Side-chain replacements in a minibinder against HypA

A tyrosine projects from a helix of the target, the hydrogenase maturation factor HypA from Bacillota, offering both an aromatic face and a hydroxyl group. Beside it runs a strand with which our 74-residue minibinder pairs. All structures and binding outcomes here come from a model, and none is measured.

Target sequence: MHELSITKHLLDYCIKKAEEQHAYRIQTIRLSIGQLKGIVPECIQVYLDMLSEDTIAEGAKIEAEFLPVRIRCRDCNQEGEITPHHLACPYCNSLRLQILSGKEFYIKSMEVDIDGNNGTASDHGLE

Starting binder sequence: MEIYKKGNSIDFTWKSPKEMKKAKRAAPEIRNFDRDIWVILHIDEGKKTAEVLLFSKKDRDDAYDYIKEKVKNF

Here is the predicted structure of the unmutated complex.
Amino acid sequence: MHELSITKHLLDYCIKKAEEQHAYRIQTIRLSIGQLKGIVPECIQVYLDMLSEDTIAEGAKIEAEFLPVRIRCRDCNQEGEITPHHLACPYCNSLRLQILSGKEFYIKSMEVDIDGNNGTASDHGLE
Amino acid sequence: MEIYKKGNSIDFTWKSPKEMKKAKRAAPEIRNFDRDIWVILHIDEGKKTAEVLLFSKKDRDDAYDYIKEKVKNF
Repeated sequence: MHELSITKHLLDYCIKKAEEQHAYRIQTIRLSIGQLKGIVPECIQVYLDMLSEDTIAEGAKIEAEFLPVRIRCRDCNQEGEITPHHLACPYCNSLRLQILSGKEFYIKSMEVDIDGNNGTASDHGLE
Repeated sequence: MEIYKKGNSIDFTWKSPKEMKKAKRAAPEIRNFDRDIWVILHIDEGKKTAEVLLFSKKDRDDAYDYIKEKVKNF
């Protein structure tokens, strides 16, 4: 995996979804990313800036939250948080783990601008 | 609840709160079909959809077979 490939798939999806809503601009893309993915959010922003030039996503900001690695041990049946660099049960050192969280990469929300807002915005109190 | 292939994604749609709960349980489960798979998940409650984007049609097809079998036990 490489952050460039993930960013390209993310960008293509977000533009498609924004265009389906008739948006002309993507302002913010909010993500939840599991710590097992090892993604550096600054790298996603750099790649987004490069790939989004001349698209409706140009200038869009990535906002990411990171989700911990949580496991259930298959040997002692206890649950816990672990680091992505040491995948063993913190109670019994078993390597037989069920991953409960830490693999996420999902879009929480997008903030977009939709055409025609001046007329609609006058009805909503915008200038 | 409907589950179907669309482009490189697996899409979930629902009509009721019960189906929504099932879809919200099922869509994230796709991450578990393969240790090395990458997916992008987007849930839109307003449109009553969950979309799981895979990075190839082969991964989509394999993940589809996985999730169709898995949801039988939900």

That tyrosine is the target's Tyr13. Replacements are always in the binder, and each trial is compared with the baseline, the best design so far.

Q: What does p.Arg31Phe, in the binder's first helix, do?

A: Predicted affinity falls, and the baseline stands. Arg31 rests against the target's Glu104, whereas the phenylalanine variant cannot be placed reliably. Losing a positive charge beside an acid may matter in this particular design, but no new contacts are available to confirm that.

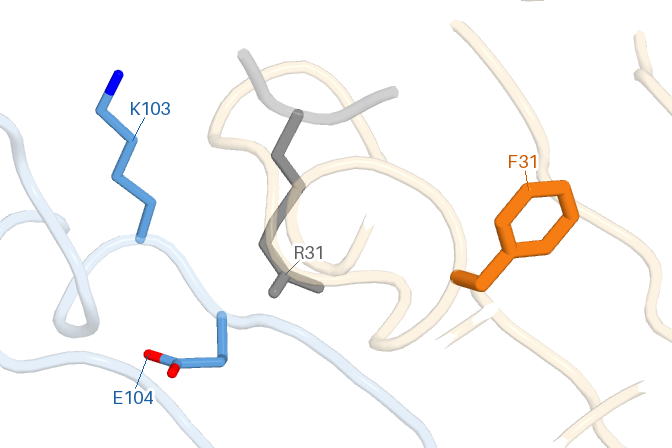
The p.Arg31Phe variant is laid onto the earlier pose, with the old side chain gray, the new one orange, and target Lys103 and Glu104 blue. Here and below, any dashes link polar atoms that lie close in one sampled model; the description keeps to bonds found in a majority of the models.

Q: How does p.Ile40Val, in the third strand, fare?

A: Computed binding goes down sharply, so isoleucine stays. Ile40 nestles among the target's His9, Leu10, Phe105 and Ile107, between helix and strand. With valine, no dependable complex emerges, suggesting that a side chain one carbon shorter underfills this largely nonpolar groove.

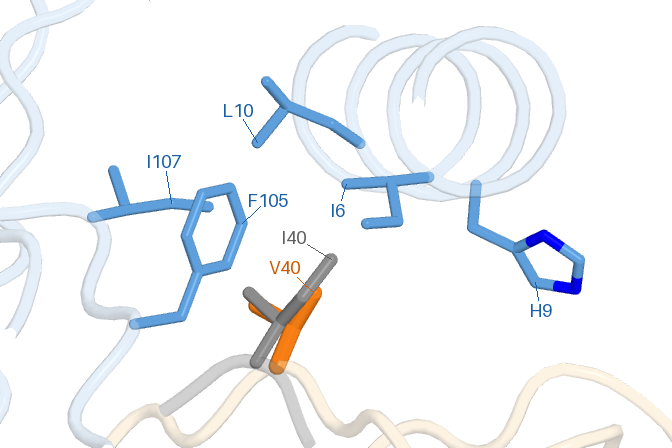
Here p.Ile40Val appears with target Ile6, His9, Leu10, Phe105 and Ile107.

Q: And p.Leu53Phe, in the fourth strand?

A: It is disfavored by the calculation and set aside. Leu53 lies against the target's His9, and the variant's placement is uncertain. A rigid ring may be too bulky for the space leucine occupies.

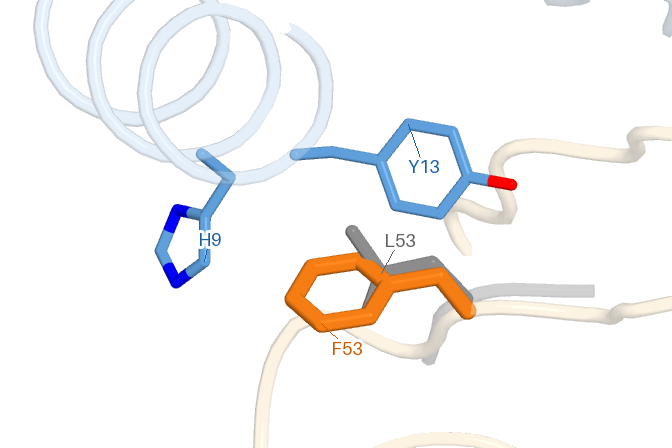
Target His9 and Tyr13 are drawn beside p.Leu53Phe.

Q: What if the loop replacements p.Trp38Tyr and p.Val39Met accompany p.Leu53His?

A: The predicted effect is strongly negative, and none is kept. In the baseline, Trp38 covers the target's Ile6, Lys37 and Ile39, Val39 grazes its Phe105, and Leu53 meets its His9. The variant has no trustworthy bound arrangement, and we cannot divide the blame.

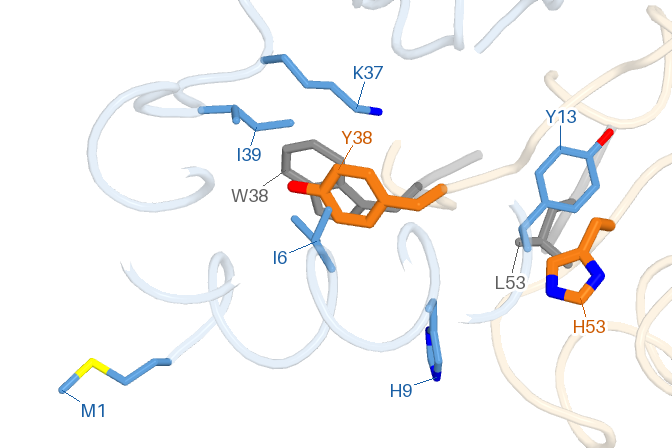
This view shows p.Trp38Tyr and p.Leu53His with target Ile6, His9, Tyr13, Lys37 and Ile39.

Q: What follows from combining p.Asn32Glu in the first helix, p.Ile40Leu, and p.Phe55Thr in a loop?

A: Predicted affinity falls steeply, leaving the baseline in place. Asn32 only brushes the target's Lys103, but Ile40 fills the groove and Phe55 leans on target Ile6 and His9. The model cannot settle on a complex. Disturbed nonpolar packing is a plausible cause, though no replacement is isolated.

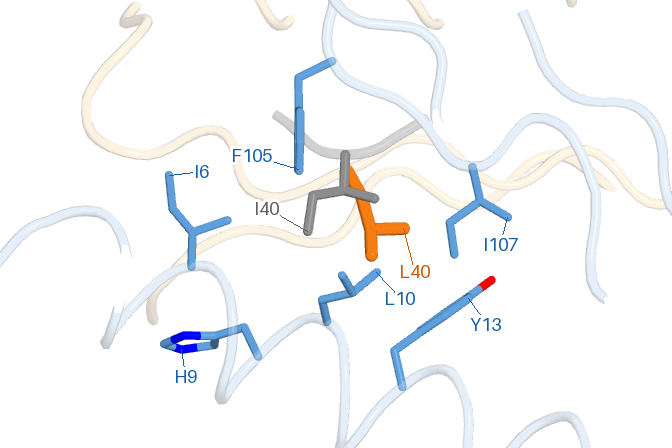
Target Ile6, His9, Leu10, Phe105 and Ile107 are shown with p.Ile40Leu.

Q: What happens with p.Trp38Asp, which trades a large aromatic loop residue for a small acid?

A: Computed binding goes up greatly, and this becomes the baseline. Tryptophan's packing against the target's Ile6, Lys37 and Ile39 gives way to a salt bridge with Lys37. The binder's Ile37 loses its backbone hydrogen bond to that lysine, while Ile40 gains contact with target Ile6 and Leu53 with target Tyr13. Charge pairing may help, and shedding bulk may let the binder sit better against the helix.

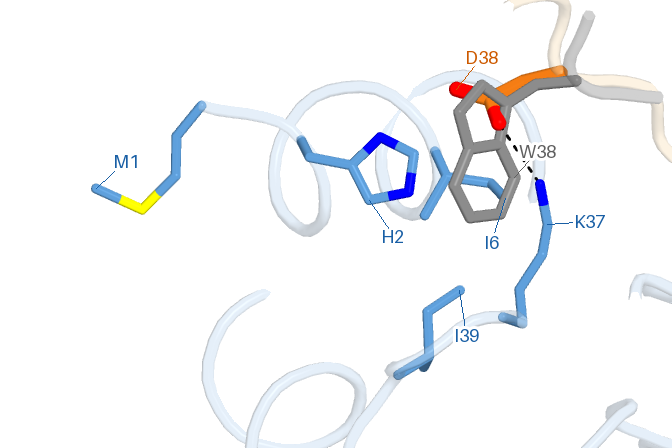
Here p.Trp38Asp appears with target His2, Ile6, Lys37 and Ile39.

Q: Where do p.Asp38Tyr, p.His42Leu in the third strand, and p.Phe55His take us?

A: The set is heavily disfavored by the calculation and is dropped. It removes Asp38's salt bridge, the hydrogen bond from His42 to the target's Tyr13, and the phenyl ring lying on target Ile6 and His9. With no reliable structure for the variant, any of these could be responsible.

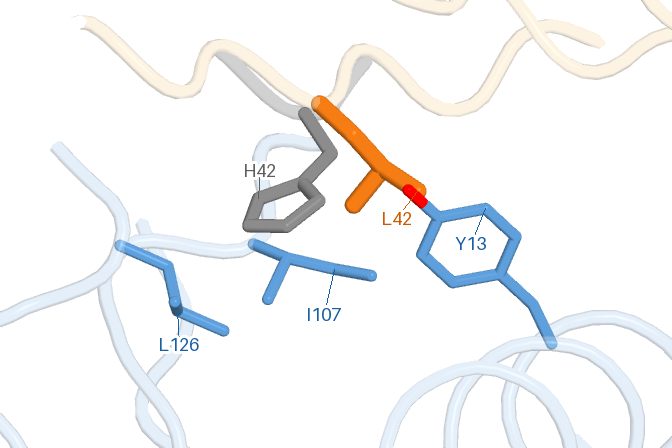
Laid onto the earlier pose, p.His42Leu is shown with target Tyr13, Ile107 and Leu126.

Q: What about p.His42Trp alone?

A: Predicted affinity falls, so histidine remains. His42 touches the target's Tyr13 and Ile107 and hydrogen-bonds to the tyrosine. Tryptophan keeps that packing and extends to target Lys17 and Met110, but lacks the hydrogen bond. Broader contact apparently does not repay the loss of a well-placed polar partner.

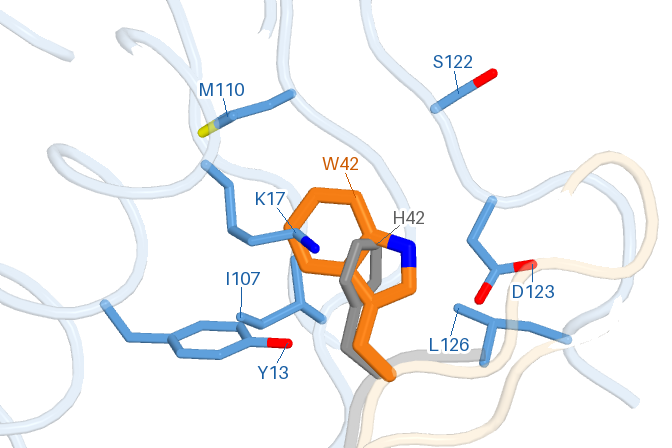
This view shows p.His42Trp with target Tyr13, Lys17, Ile107 and Met110.

Q: How do p.Ile40Val, p.Glu45Arg in a loop, and p.Glu51Asp in the fourth strand behave together?

A: Computed binding goes far down, and the baseline holds. Asp51 preserves glutamate's packing and hydrogen bond with target Tyr13 and its salt bridge with Lys17. Arg45 turns a glancing contact with target Glu127 into a salt bridge. Val40, however, retains only the target's Phe105 and Ile107, losing Ile6, His9 and Leu10 on the helix. Given its result alone, valine is the likeliest cause.

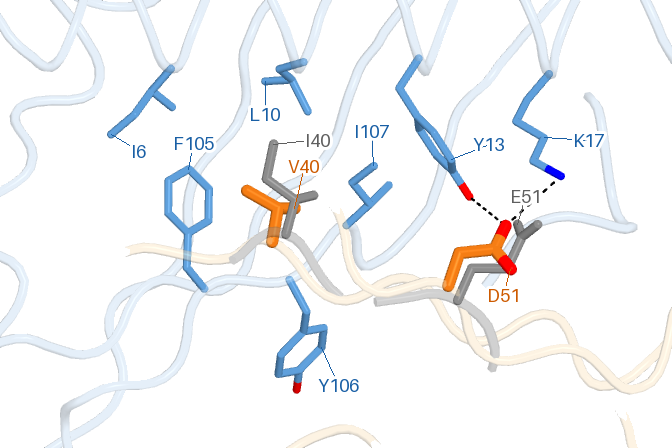
Target Ile6, Leu10, Tyr13, Lys17, Phe105 and Ile107 accompany p.Ile40Val and p.Glu51Asp.

Q: What does p.Arg31Phe do on the present baseline?

A: Predicted affinity rises, and the replacement is carried forward. Arg31 here contacts the target's Lys103, while Phe31 spreads across Lys103, Glu104, Phe105 and Tyr106. That packing seems to outweigh losing Asp38's salt bridge and Ile40's contact with target Ile6. Only p.Trp38Asp separates this background from that of the first trial, so a change elsewhere can reverse a replacement's predicted effect.

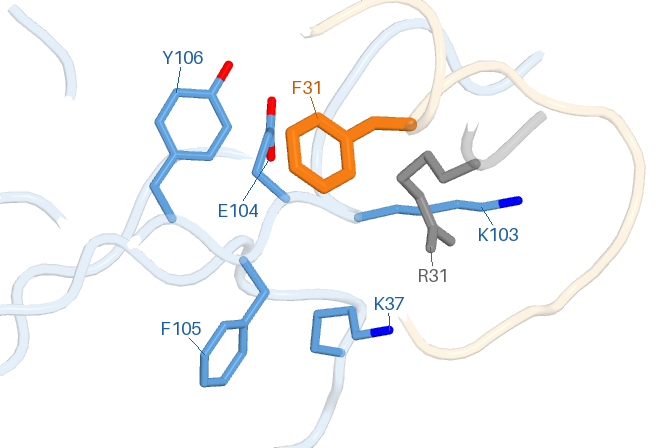
Here p.Arg31Phe appears with target Lys103, Glu104, Phe105 and Tyr106.

Q: What comes of p.Asp44Asn, in the third strand?

A: Computed binding is essentially unchanged, and the baseline stays. Asp44 has no lasting target partner, whereas asparagine hydrogen-bonds to the target's Asp123. The binder's Lys47 also ceases to crowd the like-charged target Lys17. These apparent advantages bring no clear benefit.

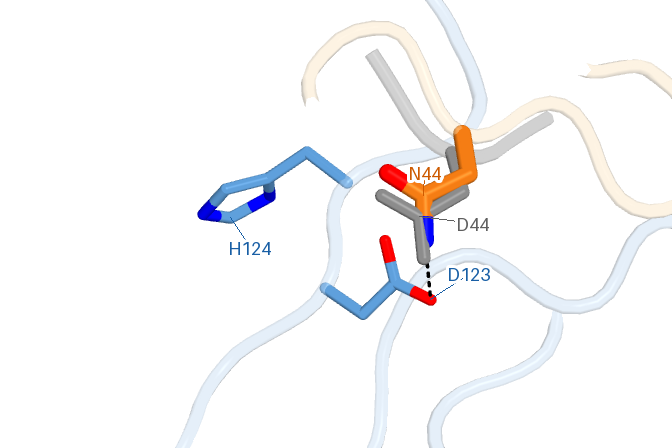
Target Asp123 and His124 are drawn beside p.Asp44Asn.

Q: And the longer amide, p.Asp44Gln?

A: The predicted effect is about neutral, so aspartate is retained. Glutamine reaches the target's Leu126, and the same lysine pair separates. Contacts near the end of the target chain may simply be too peripheral to matter.

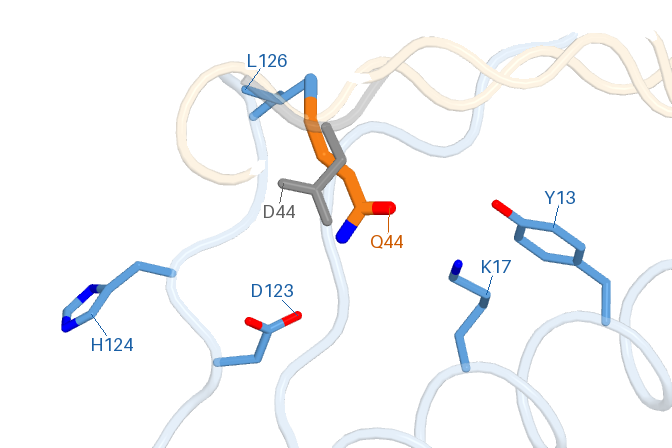
This view shows p.Asp44Gln with target Asp123, His124 and Leu126.

Q: How does p.Ile40Met compare?

A: Predicted affinity holds roughly level, and the baseline keeps isoleucine. Methionine meets the same target residues, His9, Leu10, Phe105 and Ile107, presumably because it is long and flexible enough to span the groove. Elsewhere, binder Ala27 and Pro28 gain contact with target Tyr106 and Ser101 respectively, and Asn32 hydrogen-bonds to the backbone of target Ile99, without evident reward.

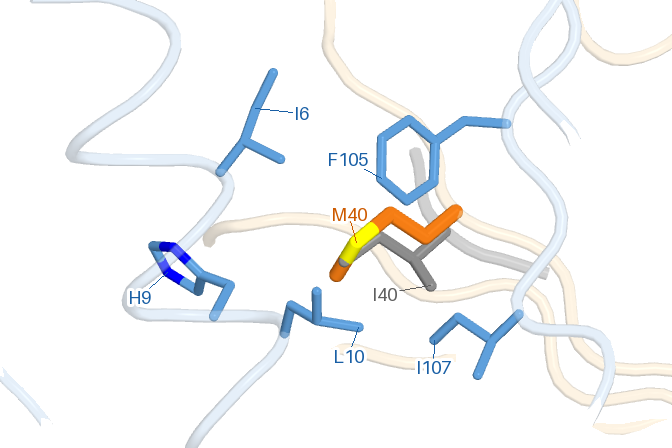
Target Ile6, His9, Leu10, Phe105 and Ile107 are shown with p.Ile40Met.

Q: What results from p.Asp11Ile in the second strand, p.Phe31Leu, and p.Arg35Asp in a loop?

A: The combination is favored by the calculation and becomes the baseline. Position 11 has no steady contact before or after. Leu31 keeps only target Glu104 from phenylalanine's partners, and Asp35 skims target Lys103, where arginine has no lasting contact. Asp38 loses a hydrogen bond to target His2 but regains its bridge to Lys37, while binder Leu41 and Ile43 pick up target Glu104 and Tyr106 respectively. An acid near these lysines and closer strand packing may both contribute, but no single replacement can take the credit.

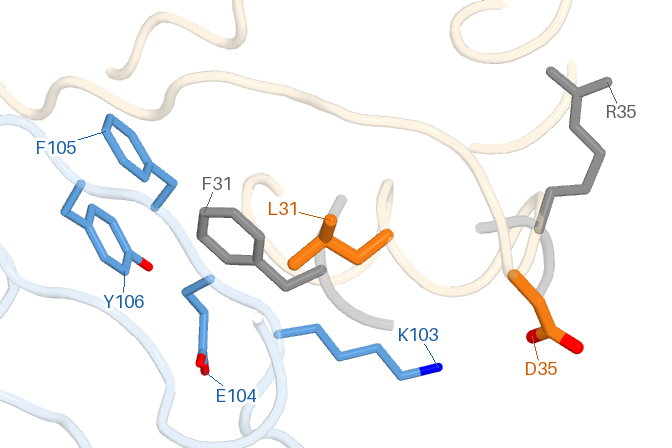
Here p.Phe31Leu and p.Arg35Asp appear with target Lys103, Glu104, Phe105 and Tyr106.

Q: What should we expect from p.Ile40Leu, p.His42Tyr and p.Phe55Thr?

A: A large negative effect is predicted, and all are discarded. They simultaneously alter the groove-filling side chain, a hydrogen-bond partner of target Tyr13, and the cover over target Ile6 and His9. No convincing complex results, so their individual costs remain unknown.

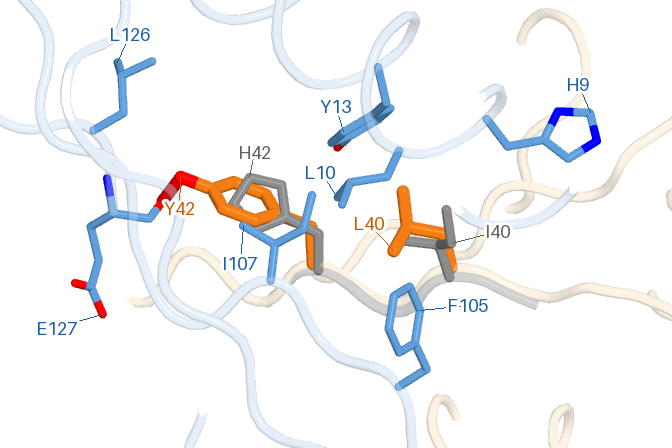
Target His9, Leu10, Tyr13, Phe105 and Ile107 accompany p.Ile40Leu and p.His42Tyr.

Q: How do p.Asp35Glu, p.Glu45Arg and p.Glu51Val fare?

A: Computed binding barely moves, and the baseline is kept. Glu35 still only skims target Lys103, and position 45 has no steady partner either way. Val51 stays against target Tyr13 but gives up the hydrogen bond to it and the salt bridge with Lys17. Those polar links may be dispensable, unless the accompanying replacements compensate.

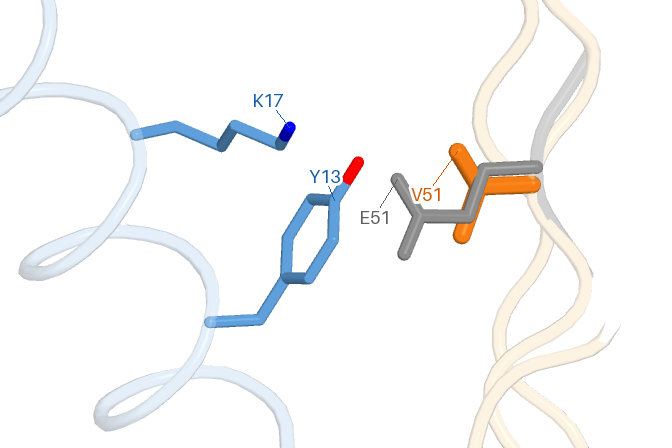
This view shows p.Glu51Val with target Tyr13 and Lys17.

The best design overall comes from the fourteenth trial, with predicted affinity far above that of the start. Relative to the starting sequence, it carries p.Asp11Ile, p.Arg31Leu, p.Arg35Asp and p.Trp38Asp, and its interface is modelled with confidence.

Final binder sequence: MEIYKKGNSIIFTWKSPKEMKKAKRAAPEILNFDDDIDVILHIDEGKKTAEVLLFSKKDRDDAYDYIKEKVKNF

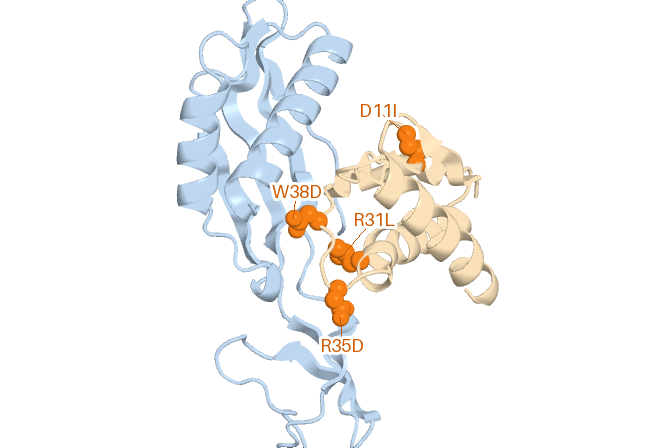
The whole final complex shows the target in pale blue and the binder in pale orange, with side chains that differ from the start as orange spheres.

What, then, does HypA want from a binder? The predictions favor a strand that pairs, through the backbone of binder Leu41, with target Phe105 and Ile107. Next to it, position 40 needs a nonpolar side chain that reaches across to the target helix: isoleucine or methionine serves, valine is strongly disfavored, and leucine appears only in disfavored combinations. At binder position 38, near target Lys37, aspartate is much preferred to tryptophan.

Along the target helix, the predictions favor keeping the binder's His42 and Leu53, and avoiding the bulkier tryptophan and phenylalanine at those respective positions. Binder Phe55 also seems worth keeping, although it is never changed alone. A nonpolar residue at binder position 31 is favored once Asp38 is present, while position 44, and possibly 51, allows more freedom. An added contact is not by itself a reason to expect stronger binding.